Scientist: The starting design is a 63-residue minibinder with this sequence: DSRPIDAVADDEEEALRIVRRYFAGSRADVRIVQVAFSITRRAYVFAVRIDGELRRYRVRERQ

Its target is a peptidase A2 domain-containing protein from Agaricomycetes, or possibly one domain of it: MNSKIDRPRRSKAYESCLATYVNINGMEAFTLFDSGSSTDAISPDFARVSNTRIHTLDKPVPLQLGTVGSRASINYGVKTLVEFGNRVEEKYYLDVVNIDRYDAILGAPFMRRFGIRLDFESNLIIVSDMAIRALLPEEEATLLRSRDARRDGGENRQAH

Co-folded model of the target and the binder:
Amino acid sequence: MNSKIDRPRRSKAYESCLATYVNINGMEAFTLFDSGSSTDAISPDFARVSNTRIHTLDKPVPLQLGTVGSRASINYGVKTLVEFGNRVEEKYYLDVVNIDRYDAILGAPFMRRFGIRLDFESNLIIVSDMAIRALLPEEEATLLRSRDARRDGGENRQAH
Amino acid sequence: DSRPIDAVADDEEEALRIVRRYFAGSRADVRIVQVAFSITRRAYVFAVRIDGELRRYRVRERQ
């Protein structure tokens, strides 16, 4: 007899990812720090509202999402100001990729270049001597509800 | 580079209250956009946007 098992119930704090604001081109981007990402990325919507210049890549690049079966390509990028903690990069490259939930994802390239440490125990993202607290689940939920309201209104206003 | 506020705090919540009080009389558009803890300075560092311009302020941790 094949038995079924229950998925463990976890608190929202236990399930939360490490995400906080990063300044991208003068605007605060809600950004996931994802050690499972082989790239650094910005959403098309955030690239537009932050007034970054989007460039078409000469060659599409495979997107590696760390999940089996993911097959996407990256066709666009930006080079723009990125500030986090006490670190500033004037022309940091980001892929332009559709991203649910976040304005940006900073992956292995960023974290290696800037010496990022992720502290899940203390809910911190650490760069040099600066410890930055990740958003709490309720703070994140409030932000995402606000974003969904604006997106729905914006889509309605863009009548064909 | 952060500017010191002449105050000390036991934790981030108290530091936030201190920073809010520091700007309470300001007519500028003031928004706190990030808080960090500087391990070497032992201080809470606040990134604050004042009329669109980003400035940093620090509040020492109580020893």

How does the binder sit?

Colleague: Every structure and outcome here is computed, not measured. The binder's first strand and the following loop run along target Asp129 to Ile132, with backbone hydrogen bonds from Phe37 to Ala131 and from Ile39 to Asp129. Binder Val45 rests against target Met130. Around them, binder Glu12, Arg31, Arg49 and Arg56 form salt bridges with the target.

Scientist: What about L16F? Leu16 is in the binder's helix and makes no lasting contact with the target.

Colleague: The predicted effect is neutral, so the starting design stays. Phenylalanine doesn't engage the target either.

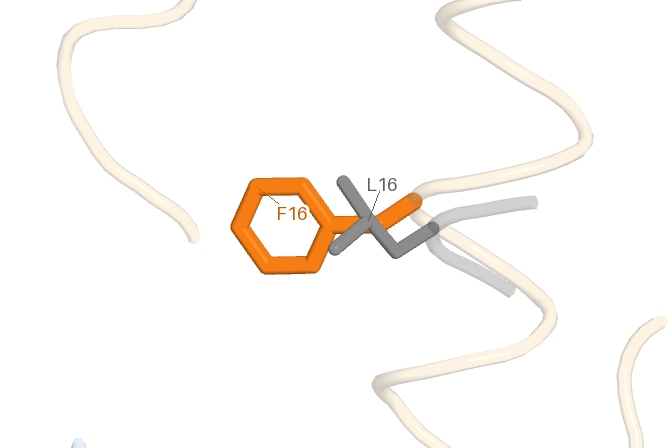
L16F, with no target residue near enough to draw; close-ups show old side chains in gray, new ones in orange and target residues in blue. Here and below, any dashes link polar atoms that lie close in one sampled model; the text goes by what most predictions agree on, which may be fewer bonds.

Scientist: And A36I? Ala36, in the first strand, lies against target Ile132.

Colleague: It ranks far worse, and the binder can't be placed with confidence. There is probably room for a methyl group where the strands meet, but not for a larger, branched side chain.

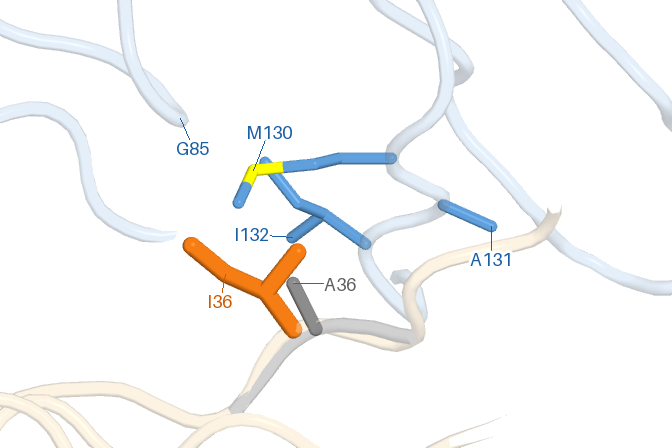
A36I with target Gly85, Met130, Ala131 and Ile132.

Scientist: On the same strand, Gln34 hydrogen-bonds to the backbone of target Tyr21 and touches Ile132. What does Q34F do?

Colleague: It is predicted to be damaging, and leaves the binding position uncertain. Phenylalanine could offer Ile132 a hydrophobic surface, but it can't replace the amide's hydrogen bond, which may be the problem.

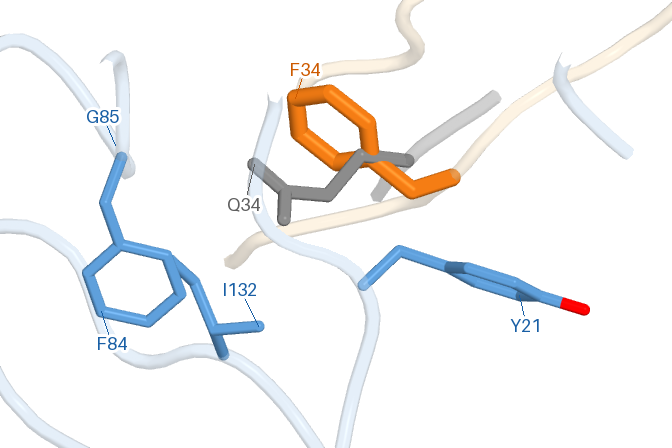
Q34F with target Tyr21, Phe84, Gly85 and Ile132.

Scientist: Take E12D, R31Q, I39T and R49F together. Binder Glu12 pairs with target Arg133, Arg31 and Arg49 with Glu28, and Ile39 lies along Asp129.

Colleague: The variant ranks worse, with no reliable placement. Removing positive charge opposite acidic Glu28 could contribute, but the mutations can't be separated here.

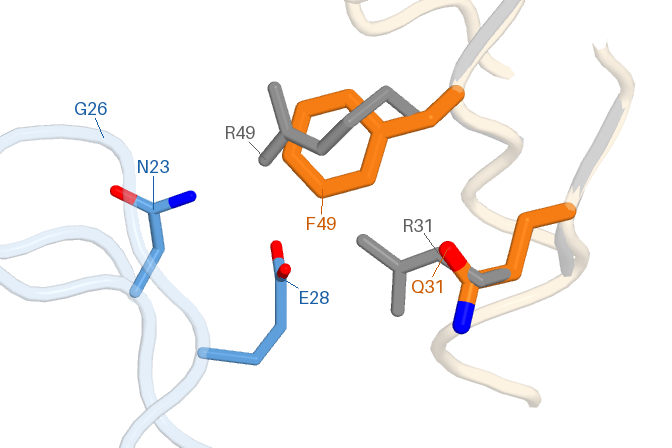
R49F and R31Q, overlaid on the earlier design's pose, with target Asn23, Gly26 and Glu28.

Scientist: How about V35T, F37W, R49H and R56H? Binder Val35 grazes target Ile132 and Arg133, and Phe37 has its backbone bond to Ala131. Arg49 pairs with Glu28, while Arg56 pairs with Glu83 and hydrogen-bonds to the Gly85 backbone.

Colleague: The predicted effect is negative. Trp37 keeps the backbone bond and Thr35 still grazes Ile132, but the histidines only skim the target. Being shorter than arginine and mostly uncharged, they lose the salt bridges, a plausible but unproven cause.

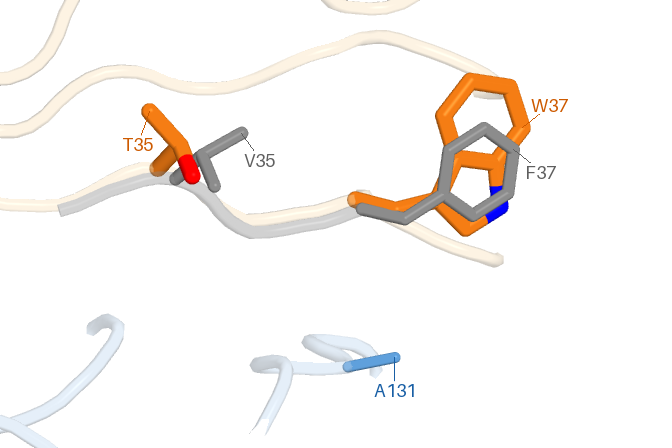
F37W and V35T with target Ala131.

Scientist: What does E12D do alone? Glu12 reaches from the binder's helix to form that salt bridge with target Arg133.

Colleague: It ranks worse, and the docking becomes uncertain. Aspartate keeps the charge but is one methylene shorter, so reach seems to matter. This mutation could also account for the setback in the earlier group that contained it.

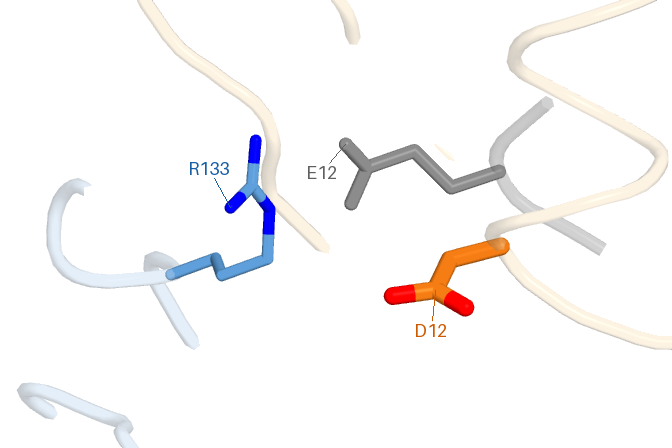
E12D with target Arg133.

Scientist: Consider V33A, Q34Y, A36P and R56Q. Binder Val33 touches target Glu28, Gln34 holds Tyr21 and Ile132, Ala36 meets Ile132, and Arg56 holds Glu83 and Gly85.

Colleague: That is predicted to be severely damaging, with no dependable model of the complex. Proline lacks a backbone NH and tends to disrupt strands, and position 34 again receives an aromatic ring. Both are suspects, though neither is isolated.

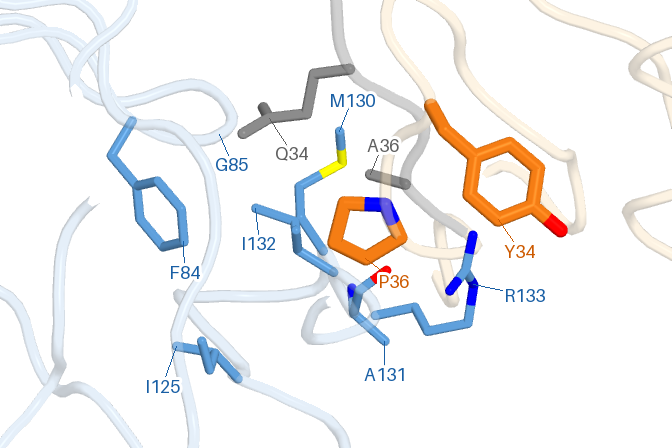
Q34Y and A36P, overlaid on the earlier design's pose, with target Phe84, Gly85, Ile125 and Met130 to Arg133.

Scientist: And L54H? Leu54, in the binder's third strand, only brushes target Glu83.

Colleague: It ranks worse. Histidine lightly meets target Asn23 and Glu28, and binder Val33 loses its contact with Glu28. The polar ring may unsettle the neighbouring packing while adding little of its own.

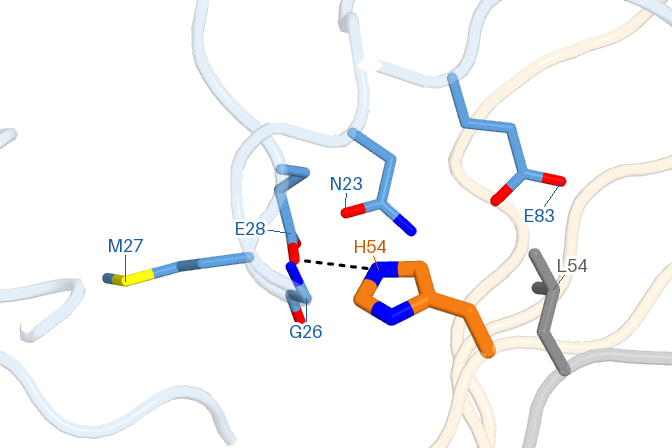
L54H with target Asn23, Gly26, Met27, Glu28 and Glu83.

Scientist: What about D1E, E13D, S38N and I39M? Binder Asp1 and Glu13 stay clear of the target. Ser38 hydrogen-bonds to target Asp129, and Ile39 meets Asp129 through both packing and a backbone bond.

Colleague: The predicted effect is positive, and this becomes the best design so far. Asn38 trades the hydrogen bond for packing against target Met130. Met39 keeps its hold on Asp129 and also reaches Met130, while Glu1 and Asp13 remain uninvolved. Elsewhere, binder Gln34 gains a hydrogen bond to target Thr20 and Val35 a backbone bond to Arg133, though Arg56 lets go of Gly85. Longer strand pairing and better coverage of hydrophobic Met130 may explain the gain, but the credit belongs to the group.

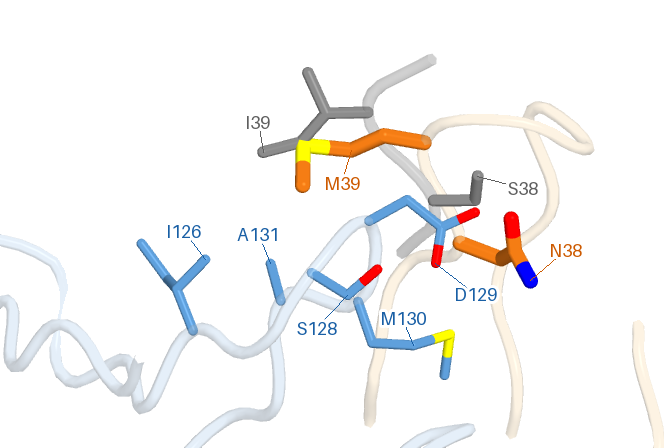
I39M and S38N with target Ile126 and Ser128 to Ala131.

Scientist: From there, how do E12Q, N38L, M39N and R56H fare? Binder Glu12 pairs with target Arg133, Asn38 and Met39 cover Met130, Met39 holds Asp129, and Arg56 now pairs with Glu28.

Colleague: They rank far worse, and no trustworthy binding position emerges. Losing the charge at 12 would fit the earlier sensitivity there, but the other mutations could matter as much.

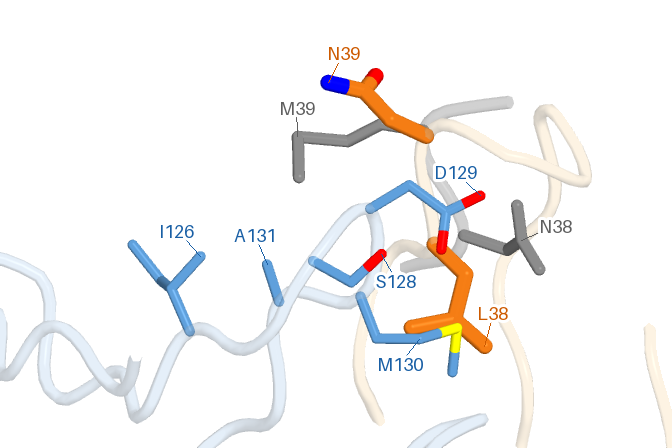
M39N and N38L, overlaid on the earlier design's pose, with target Ile126 and Ser128 to Ala131.

Scientist: Binder Phe37 meets target Ala131 through its backbone. What happens with F37I?

Colleague: It is predicted to be damaging. The backbone bond survives, so the contacts don't explain the result.

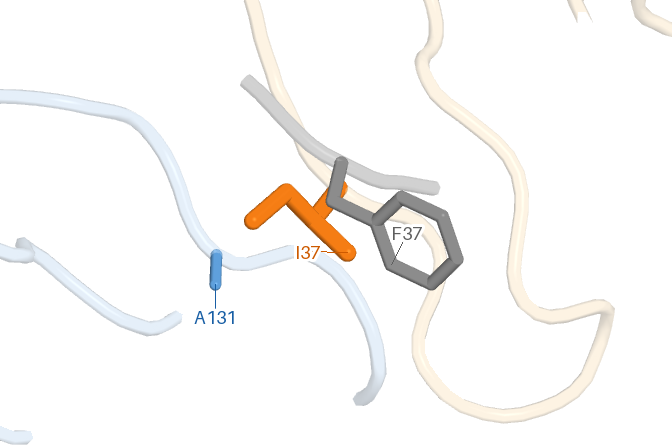
F37I with target Ala131.

Scientist: And V35A? Binder Val35 now has a backbone bond to target Arg133 and also rests against it.

Colleague: This is predicted to be advantageous and becomes the best design so far. Alanine keeps the backbone bond and gives up the packing. Perhaps a small, unbranched side chain lets Arg133 settle more easily beside the strand.

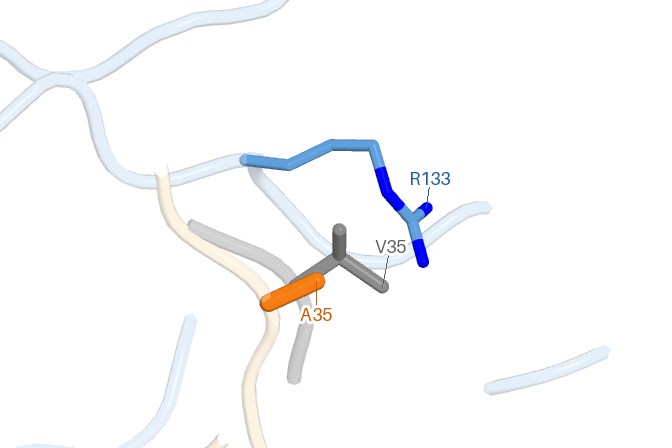
V35A with target Arg133.

Scientist: Take E1K, T40G, R49I and L54E. Binder Glu1 grazes target Gly85 and Asn86, and Thr40 touches and hydrogen-bonds to Asp129. Arg49 lies against Glu28 in a salt bridge, and Leu54 brushes Asn23 and Glu28.

Colleague: The variant ranks worse. Lys1 is out of contact, Gly40 hardly meets Asp129, and Ile49 only skims Glu28. Glu54 gains a hydrogen bond to target Asn23 but presses its negative charge against Glu28. That repulsion and the lost polar contacts are all likely contributors.

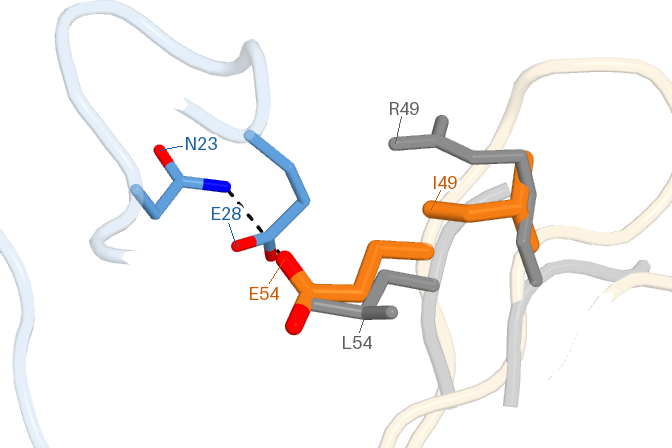
L54E and R49I with target Asn23 and Glu28.

Scientist: What about V33L? In the binder's first strand, Val33 now sits against target Tyr21 and Glu28.

Colleague: It ranks better and is carried forward as the best design so far. Leucine has the same partners, so the contacts alone don't show why. Its extra length may give a closer fit against the tyrosine ring and the carbon chain of the glutamate.

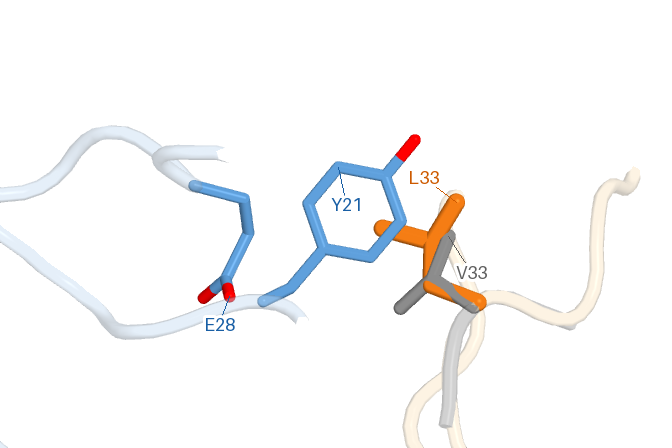
V33L with target Tyr21 and Glu28.

Scientist: And R56Y? In this design, binder Arg56 has only a glancing contact with target Glu83.

Colleague: The predicted effect is strongly negative. Tyrosine also just grazes Glu83, but the whole binder shifts. Its Glu12 no longer lies against target Arg133, Leu33 leaves Tyr21, and Ala35 loses its backbone bond to Arg133. Arginine's charge may help orient the binder near the acidic residues even without a steady salt bridge, which would fit the setbacks in the groups with histidine or glutamine there.

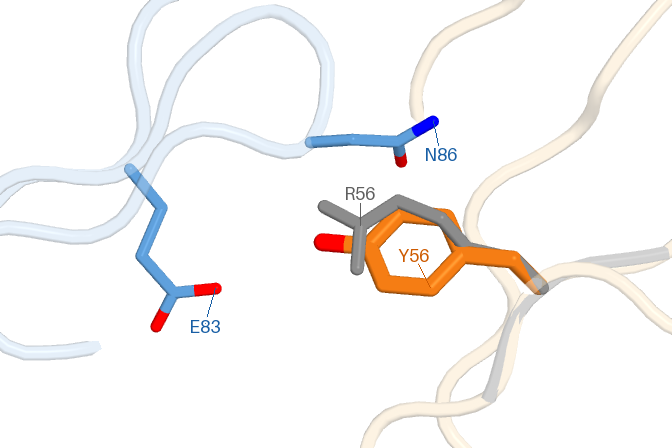
R56Y, with the old binder overlaid on the new pose, beside target Glu83 and Asn86.

Scientist: How about L33V, A36G, N38S and L54Y? Binder Leu33 touches target Tyr21 and Glu28, Ala36 touches Ile132, Asn38 touches Met130, and Leu54 now rests on Glu28.

Colleague: They rank far worse. Val33 keeps only Glu28, Gly36 scarcely reaches Ala131 and Ile132, Ser38 returns to hydrogen-bonding with Asp129, and Tyr54 moves to Asn23. Binder Gln34 also loses its bond to target Thr20. Thinner packing along the first strand is a likely cause. L33V undoes an earlier gain, but the others' shares are unknown.

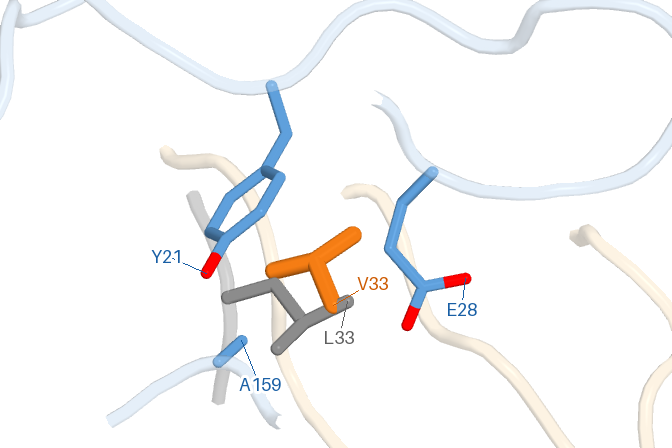
L33V with target Tyr21, Glu28 and Ala159.

Scientist: So which design is best overall?

Colleague: The one carrying D1E, E13D, V33L, V35A, S38N and I39M. It ranks far better than the start, and its predicted interface is confident. Its sequence is: ESRPIDAVADDEDEALRIVRRYFAGSRADVRILQAAFNMTRRAYVFAVRIDGELRRYRVRERQ

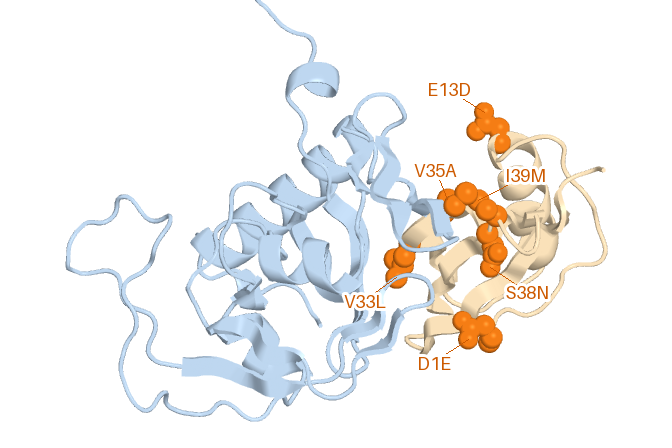
The final complex, with the target in pale blue, the binder in pale orange and side chains that differ from the start as orange spheres.

Scientist: What does this target want from a binder?

Colleague: The predictions favor a strand paired with its edge, with binder 35, 37 and 39 making backbone bonds to target Arg133, Ala131 and Asp129. Along that strand they prefer leucine at 33 against Tyr21 and Glu28, glutamine at 34 for hydrogen bonds to Thr20 and Tyr21, alanine at 35, alanine at 36 against Ile132, and phenylalanine at 37. Binder Asn38 and Val45 cover target Met130, while Met39 and Thr40 hold Asp129, though none of these is tested alone. From the helix, Glu12 supplies an acid long enough to reach Arg133. Near target Glu28 and Glu83, the predictions favor keeping Leu54 and Arg56.

They disfavor bulk at binder position 36, an aromatic ring at 34, a shorter acid at 12, histidine at 54 and tyrosine at 56. More tentatively, since the evidence comes from grouped mutations, avoid glycine or proline at 36, the loss of Arg49, and a negative charge beside target Glu28.